Redesigning a two-helix minibinder against a Shewanella TetR/AcrR family regulator

The target is a TetR/AcrR family transcriptional regulator from Shewanella, a member of a large family of bacterial proteins that typically bind DNA and control gene expression. The binder is a minibinder of 67 residues. Every structure and outcome described here comes from computation, and none has been checked at the bench.

Target sequence: MTSTVEQILDSAESQIRIGGYNSFSVNDIATAINIKNSNIQQHFPEKADLAFAVVFRYRNQVNQALEQIERDYTNIEERLYHYASFFERAIILDNKICPCTMLGAEIDVLPSEIQTEVKQFFLDNISWLSKAIFSGKKDATLRSQQLIASLDGAALLSKLLGDPGIITQLIARFIKDSHR

Starting design: MEEEEEETSKRKKRRLKIMIRILEMMLKHLLDEIDKSGGNADAVIKIEDFMKRFEKKLEAFLKRDDD

In silico complex, binder last:
Amino acid sequence: MTSTVEQILDSAESQIRIGGYNSFSVNDIATAINIKNSNIQQHFPEKADLAFAVVFRYRNQVNQALEQIERDYTNIEERLYHYASFFERAIILDNKICPCTMLGAEIDVLPSEIQTEVKQFFLDNISWLSKAIFSGKKDATLRSQQLIASLDGAALLSKLLGDPGIITQLIARFIKDSHR
Amino acid sequence: MEEEEEETSKRKKRRLKIMIRILEMMLKHLLDEIDKSGGNADAVIKIEDFMKRFEKKLEAFLKRDDD
């Protein structure tokens, strides 16, 4: 059984993926999982504490998954496929984009600790891609940024236009081009 | 000045407690995975990687200036 803290975080993460930081209140979370506001406030006194926890957990979950990809696959094409599949599964299974992408779009109005965690999430991903996928490339950082930007854009378009084929085809193209 | 510094310290302490809670939850999930798998070498590597990541994130957080 998922703990109360995990239920709170799961609900808040879902709300951030739907409408970002300013689209929900602590009361919305309490209602969604059928607990009192005070139970949430006991763990997360402020909304910013809750959002910080969501981003920090998500960042660590992704870091752990990236480490697993690196352990499981030495082939660059397979690493690229499994990295890109996070974005594709987010659309196919949930029809929602990544919470850090949602928060990134509203970065200027977020509390500073959340801004820091979102920025670090993207820097973690850029660093991992540069070392694990684009190692040895002259412009590894730019290639990493291009990949993330392309996957986020394709996920957004797939959701917006109701066409998961957009991100699926983009992923296939990146894999085909990975030898260059 | 003292009141502002005390409030910032309280926020940092609160965020540190949250970080530790999250890492504890993630560690519990790894331990459950080990129980199910019988404690193989892959599980040991996962815990080692987790502990390294935890140390880095804690160190980085403690070095941050007040927001």
């Amino acid at each position: 059984m998922t703990s109360t803290v995990e239920q709170i975080l799961d609900s808040a993460e879902s709300q951030i993926r739907i409408g970002g930081y300013n689209s929900f209140s602590v009361n919305d979370i309490a209602t969604a999982i059928n607990i009192k506001n005070s139970n949430i406030q006991q763990h997360f006194p402020e909304k910013a504490d809750l959002a910080f926890a969501v981003v920090f957990r998500y960042r660590n979950q992704v870091n752990q998954a990236l480490e697993q990809i690196e352990r499981d696959y030495t082939n660059i094409e397979e690493r690229l496929y499994h990295y890109a599949s996070f974005f594709e599964r987010a659309i196919i299974l949930d029809n929602k984009i990544c919470p850090c992408t949602m928060l990134g779009a509203e970065i200027d109005v977020l509390p500073s600790e959340i801004q820091t965690e979102v920025k670090q999430f993207f820097l973690d991903n850029i660093s991992w891609l540069s070392k694990a996928i684009f190692s040895g490339k002259k412009d590894a950082t730019l290639r990493s940024q291009q990949l993330i930007a392309s996957l986020d854009g394709a996920a957004l378009l797939s959701k917006l236009l109701g066409d998961p084929g957009i991100i699926t085809q983009l992923i296939a193209r990146f894999i085909k081009d990975s030898h260059r | 000045m003292e009141e502002e510094e005390e409030e910032t310290s309280k926020r940092k302490k609160r965020r540190l407690k949250i970080m530790i809670r999250i890492l504890e939850m993630m560690l519990k999930h790894l331990l459950d995975e080990i129980d199910k798998s019988g404690g193989n070498a892959d599980a040991v590597i996962k815990i080692e990687d987790f502990m390294k990541r935890f140390e880095k994130k804690l160190e980085a957080f403690l070095k941050r200036d007040d927001d």

In the modelled complex, the starting binder lays two helices across a surface built mostly from target helices, plus the target loop F44, P45 and E46. Binder helix 1 supplies a greasy stripe: I18, M19, I22 and L23 lie against the target's F52 and F56 and their neighbors, while M25 reaches V5 and E6, and M26 reaches N60 and Q61. At one end of that stripe, the binder's R14 and R15 pair with acidic target residues, E46 and D49 for R14 and D49 for R15. R21 hydrogen-bonds to the target's H43, and H29 to its E6. Binder helix 2 is more polar. Its R53 pairs with the target's E67, its D49 with the target's R71, and its K57 lies over F56, R59 and N60. In the loop that follows, R64 pairs with the target's E117. This design is the first reference, and each variant below is compared with the reference of its moment.

For the I18→Y/I22→E/R64→N variant, the interface with the target is predicted to bind far worse, so the reference stays. In the reference, I18 nestles among the target's F44, D49, F52 and A53, I22 lies on F56 and R57, and R64 pairs with E117. The model finds no trustworthy placement for the variant, so there are no new contacts to read. A likely factor is the negative charge that E22 brings to a greasy patch, though the three swaps cannot be separated.

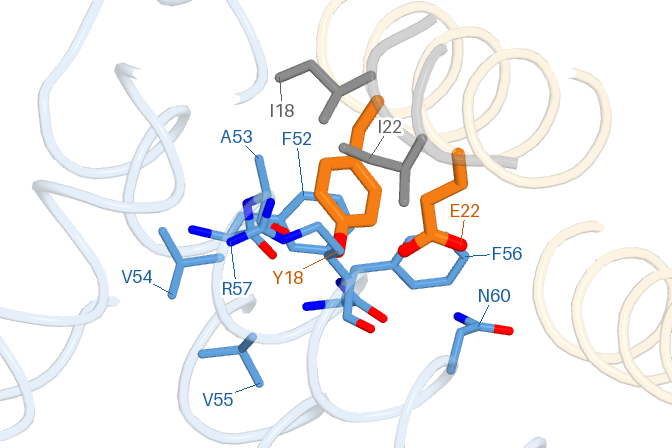
I18→Y and I22→E laid onto the starting design's pose, with old side chains gray, new ones orange and target residues, including F52, F56 and R57, blue. Only one of the repeated predictions is pictured each time, with dashes for its possible hydrogen bonds; the text follows the consensus of the predictions, so the two can differ.

The R14→V/I18→E/R21→S variant shows far poorer predicted binding, and the reference is kept. All three residues sit on helix 1. R14 pairs with the target's E46 and D49, I18 fills its nonpolar spot, and R21 hydrogen-bonds to H43. Again the variant has no reliable pose. Valine cannot pair with acids, and E18 would put a negative charge near the target's D49, so lost and opposed charges probably both matter.

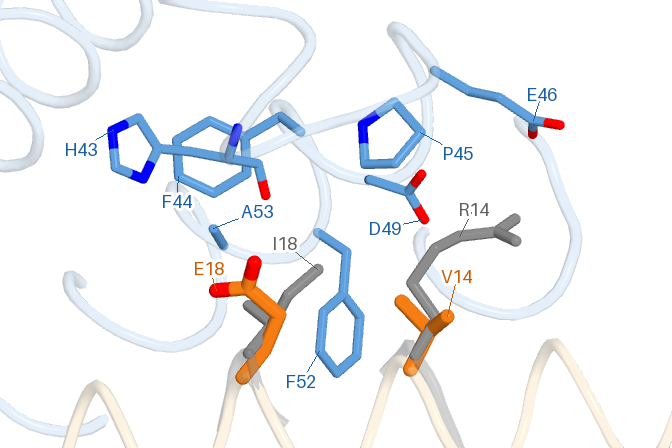
R14→V and I18→E laid onto the starting design's pose, near the target's P45, E46, D49 and F52.

Regarding the target, the I18→N/M19→L/L30→G variant is predicted to be a far worse binder than the reference, which does not change. I18 and M19 both rest on the target's F52, and M19 also touches F56. L30, further along helix 1, has no lasting contact with the target. The variant's position on the target is too uncertain to interpret. Polar N18 is a poor match for a nonpolar spot, and glycine tends to loosen a helix, so either could contribute.

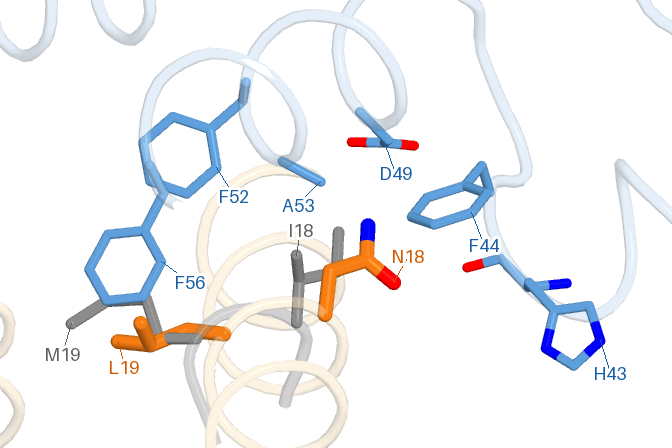
I18→N and M19→L on binder helix 1, near the target's F44, D49, F52 and F56.

Variant I18→F/D42→N/K46→R is annotated as strongly affinity-lowering, by prediction, and is set aside. D42 and K46 are on helix 2. In the reference, D42 makes no steady contact and K46 only grazes the target's Q68 and R71. I18 is the one residue of the three with firm contacts. Phenylalanine is still greasy but bulkier than isoleucine, so size may be the difficulty; with no dependable pose, that remains a guess.

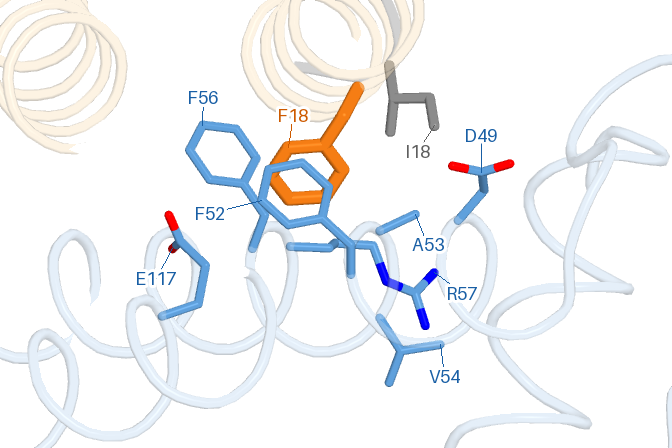
I18→F laid onto the starting design's pose, near the target's D49, F52, A53 and F56.

Predicted binding verdict, M19→F/K46→R/R53→M in the binder: far worsened, so the reference carries on. This time the pose can be read. F19 keeps F56 but loses F52, and R46 no longer touches the target. On helix 2, R53 had packed on the target's N63 and Q64 and paired with E67; M53 makes no steady contact. The binder's D49 also loses its salt bridge with the target's R71. Methionine has no charge to offer E67, which probably explains part of the loss.

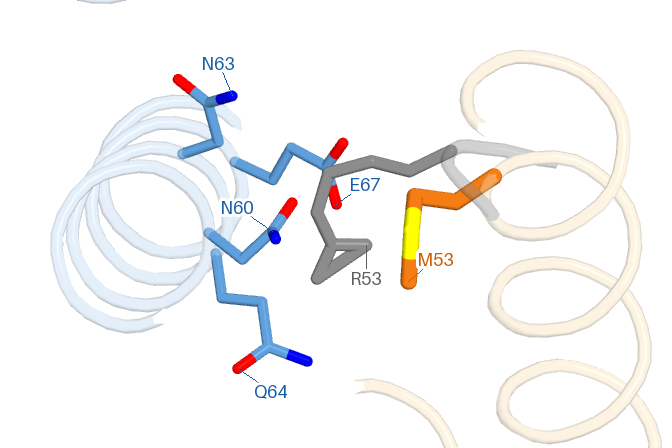
R53→M on binder helix 2, facing the target's N60, N63, Q64 and E67.

For the I45→T variant, the interface with the target is predicted to bind better, and this variant becomes the reference. Residue 45 is on helix 2 and has only a glancing contact with the target's R71, before and after the swap. Threonine is smaller and more polar, which may suit a charged neighbor, but the contacts hardly account for the gain. In the new pose the binder's D42 also comes near the target's D72, a like charge that would not be expected to help.

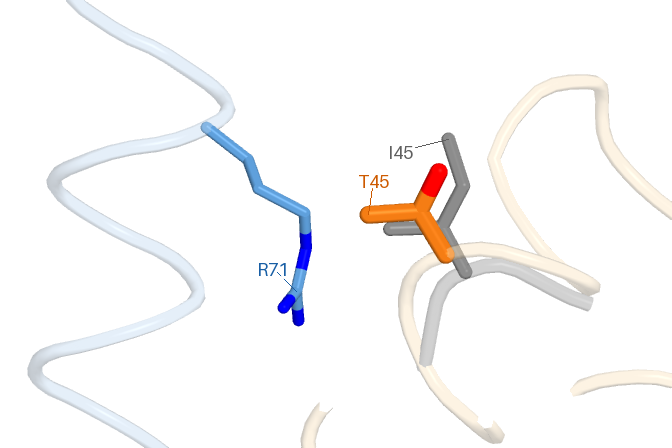
I45→T on binder helix 2, beside the target's R71.

The I22→V/M25→F/D42→L variant shows far poorer predicted binding, and the T45 reference stays. V22 keeps the target's F56 and R57, and F25 keeps V5 and E6. D42, which in this reference pairs with the target's R71, becomes a leucine that merely brushes Q68. K57 also loses its contacts with R59 and N63. Losing the negative charge opposite R71 is one plausible cause, but V22 or F25 could also fit less well despite keeping their partners.

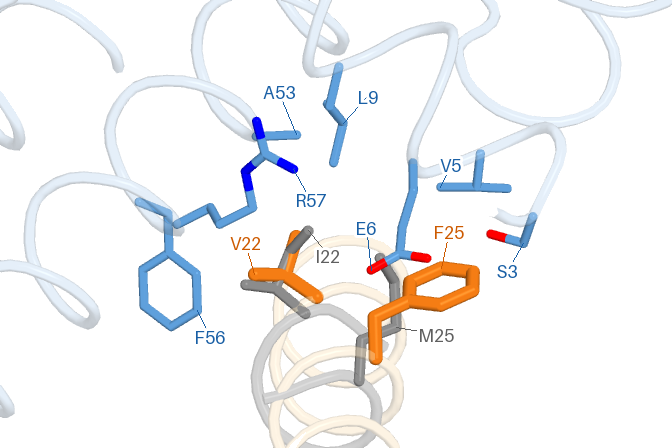
I22→V and M25→F on binder helix 1, near the target's V5, E6, F56 and R57.

Regarding the target, the R15→Y/I18→Y/R53→T variant is predicted to be a far worse binder than the reference, which is retained. Y15 still packs on the target's F52 and E113. Y18 keeps F44, D49 and F52 and adds a hydrogen bond to D49, but loses A53. T53 gives up everything R53 held, including the salt bridge with E67, and R14 loses its pairing with E46. The charge lost at 53 is a likely contributor. The extra hydrogen bond at 18 evidently does not make up for the rest.

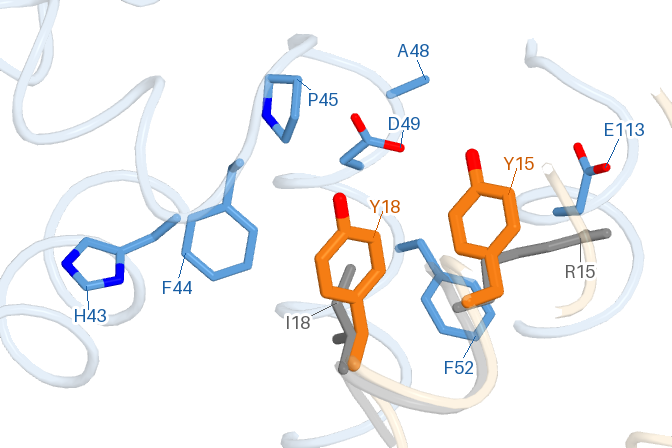
R15→Y and I18→Y on binder helix 1, near the target's F44, D49, F52 and E113.

Variant M26→F is annotated as affinity-lowering, by prediction, so M26 remains in the reference. This is a single swap on helix 1, where M26 lies on the target's N60 and Q61. F26 keeps both and adds R57. Elsewhere, the binder's L23 loses F56 and R53 loses Q64. The ring may be too bulky or rigid for the spot, disturbing its neighbors, but the local contacts alone would not have foretold the result.

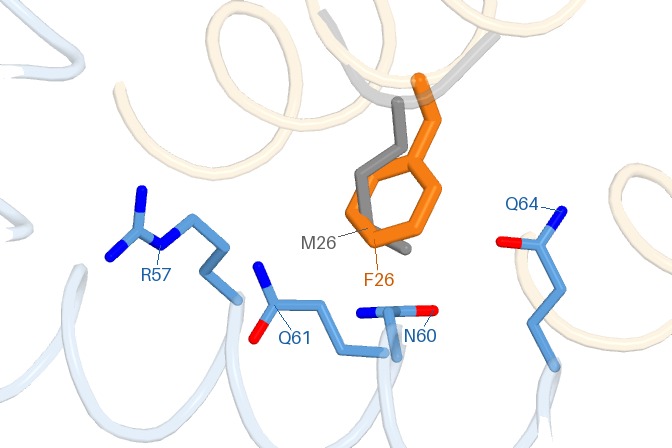
M26→F on binder helix 1, near the target's R57, N60 and Q61.

Predicted binding verdict, H29→G in the binder: worsened, and the reference keeps H29. Near the end of helix 1, H29 hydrogen-bonds to the target's E6. Glycine has no side chain with which to do so and makes no steady contact, and K57 loses its contacts with R59 and N63. Because this swap stands alone, the drop can be assigned to it, probably through the lost polar partner, a looser helix, or both.

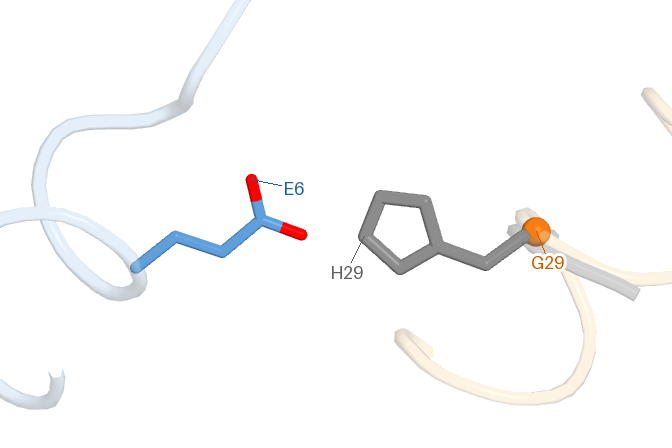
H29→G on binder helix 1, facing the target's E6.

For the D67→Q variant, the interface with the target is predicted to bind no differently, and the swap is not carried forward. D67 is the binder's last residue, in the terminal loop, and only grazes the target's S112. Q67 does not touch it steadily. With so little contact to lose, a flat result is unsurprising.

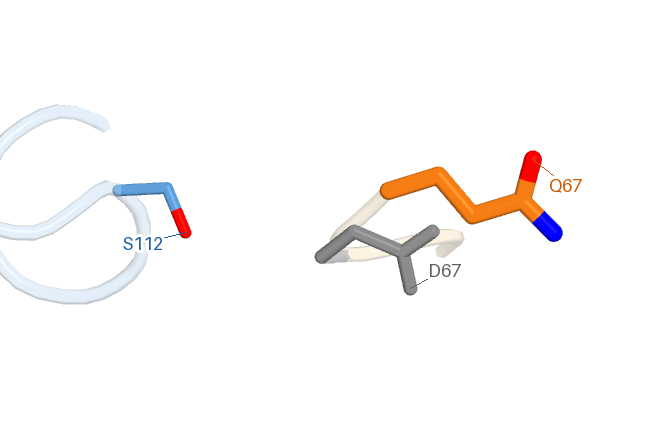
D67→Q at the end of the binder, near the target's S112.

The R21→E variant shows essentially unchanged predicted binding, and the reference keeps R21. On helix 1, the arginine's hydrogen bond to the target's H43 disappears and E21 has no steady contact, even though the charge is reversed. M25 picks up a contact with R57. The bond to H43 therefore seems to contribute little.

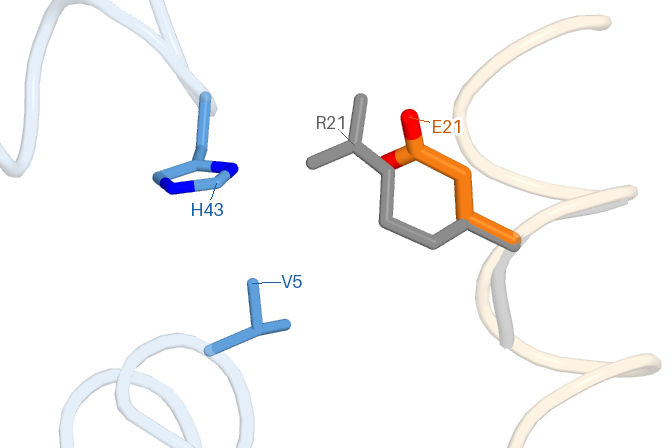
R21→E on binder helix 1, near the target's V5 and H43.

Regarding the target, the R21→L/R53→Q/K57→I variant is predicted to be a worse binder than the reference, which stands. L21 gains packing on the target's V5 and F44. Q53 only brushes E67, where R53 had a salt bridge. I57 keeps F56 but loses R59 and the hydrogen bonds to N60 and N63. R64 also loses its contacts with T116 and E117. The likely theme is lost polar pairing on helix 2, though the swaps at 53 and 57 cannot be told apart.

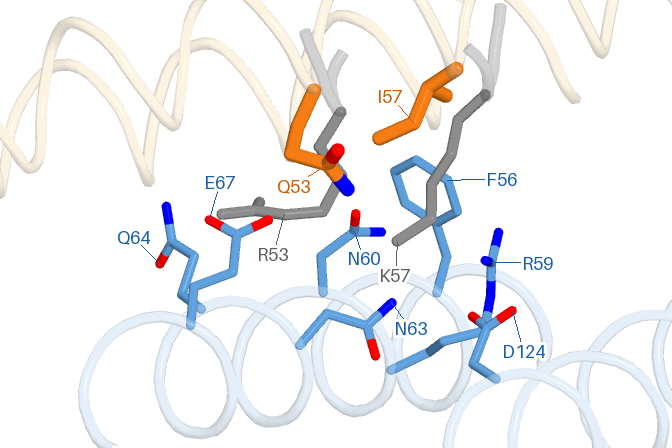
R53→Q and K57→I on binder helix 2, near the target's F56, N60, N63 and E67.

Variant L23→Y/D42→P/R64→Q is annotated as affinity-lowering, by prediction, and is not adopted. None of the three new residues makes a steady contact. L23 had packed on the target's F56, D42 had paired with R71, and R64 had paired with E117. Neutral glutamine cannot replace that last charge pair, and proline fits poorly within a helix, so several losses may add up.

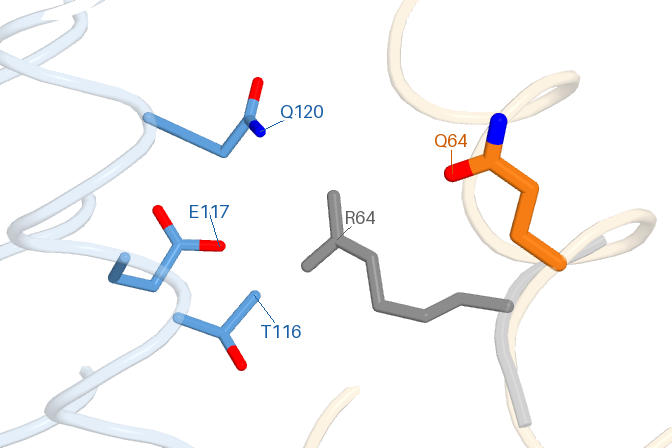
R64→Q in the binder's terminal loop, near the target's T116 and E117.

Predicted binding verdict, R14→Y/R21→Y/D49→E in the binder: much worsened, so the reference holds. Y14 still packs on the target's P45 but loses the salt bridges with E46 and D49. Y21 trades H43 for V5. E49, on helix 2, keeps its salt bridge with the target's R71. The missing positive charge at 14 is the clearest local loss, though the combination does not prove it is the cause.

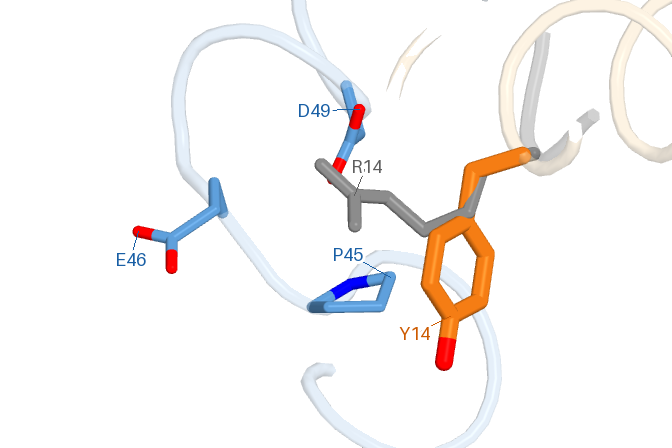
R14→Y on binder helix 1, near the target's P45, E46 and D49.

For the R15→E/H29→R/R64→H variant, the interface with the target is predicted to bind far worse, and the reference is unchanged. E15 still packs on the target's F52 and E113, but now sets a negative charge beside E113. R29 swaps the hydrogen bond to E6 for a salt bridge with it. H64 loses T116 and E117. Repulsion at 15 probably hurts, perhaps along with the lost pairing at 64.

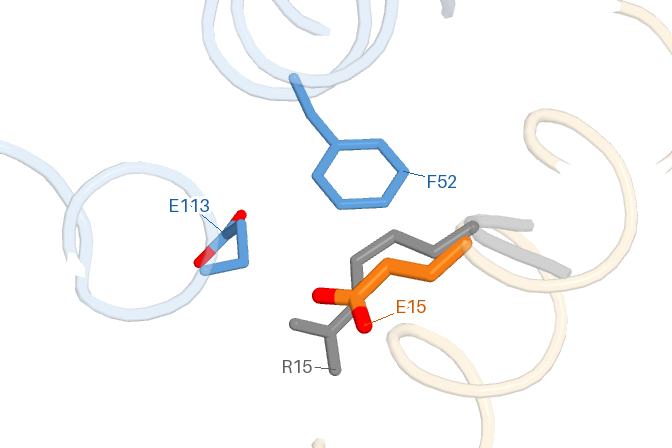
R15→E on binder helix 1, near the target's F52 and E113.

The E48→T/K57→Q/K63→A variant shows better predicted binding, and it replaces the reference. All three residues are on helix 2, but E48 and K63 have no steady contact with the target before or after. K57 had lain over F56, R59 and N60, with its positive charge close to that of R59. Q57 keeps F56 and the hydrogen bond to N60 without that charge, which may be the advantage. Swaps at 48 and 63 could also contribute in ways the contacts do not show.

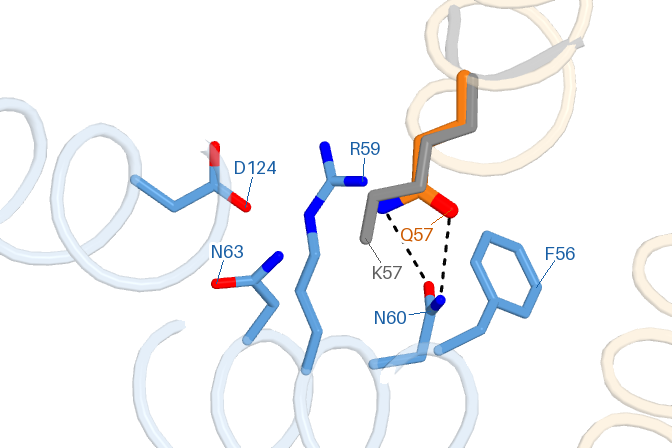
K57→Q on binder helix 2, near the target's F56, R59, N60 and N63.

This last variant is the best design overall, predicted to bind better than the starting one. It differs from it by four swaps, all on helix 2: I45→T, E48→T, K57→Q and K63→A.

Final design: MEEEEEETSKRKKRRLKIMIRILEMMLKHLLDEIDKSGGNADAVTKITDFMKRFEKQLEAFLARDDD

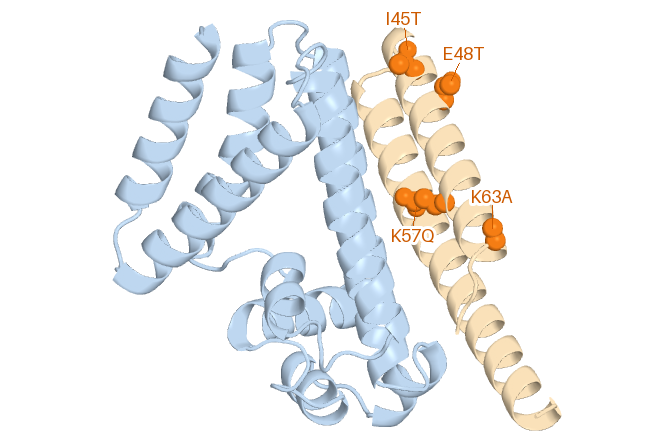
The whole final complex, with the target pale blue, the binder pale orange, and the side chains that differ from the start shown as orange spheres.

What does this target want from a binder? The predictions favor a greasy helix 1 set against the target's F52 and F56. Position 18 looks the most demanding: tyrosine, phenylalanine, asparagine and glutamate all appear in far worse variants, so isoleucine is the safe choice, although each came with other swaps. M26 is better left alone, since phenylalanine by itself lowers the prediction. I22, M19, L23 and M25 are also best kept, on weaker, mixed evidence.

Around that core, charge should complement the target. The predictions favor arginine at 14, facing E46 and D49, at 53, facing E67, and at 64, facing E117; every variant that replaced one of them fared worse, always in company. Position 15 should avoid a negative charge beside E113. An acid at 49 suits R71, and an acid at 42 may help there too. H29 earns its place opposite E6, as its loss alone is costly. Position 21 is more forgiving, since even a reversed charge changes little.

On helix 2, a small polar residue at 45 is favored, and so, more tentatively, is a neutral polar one at 57, where it can hold N60 without crowding R59 with like charge. The things to avoid are charge or bulk in the greasy stripe, neutral stand-ins for the pairing arginines, and glycine or proline within the helices.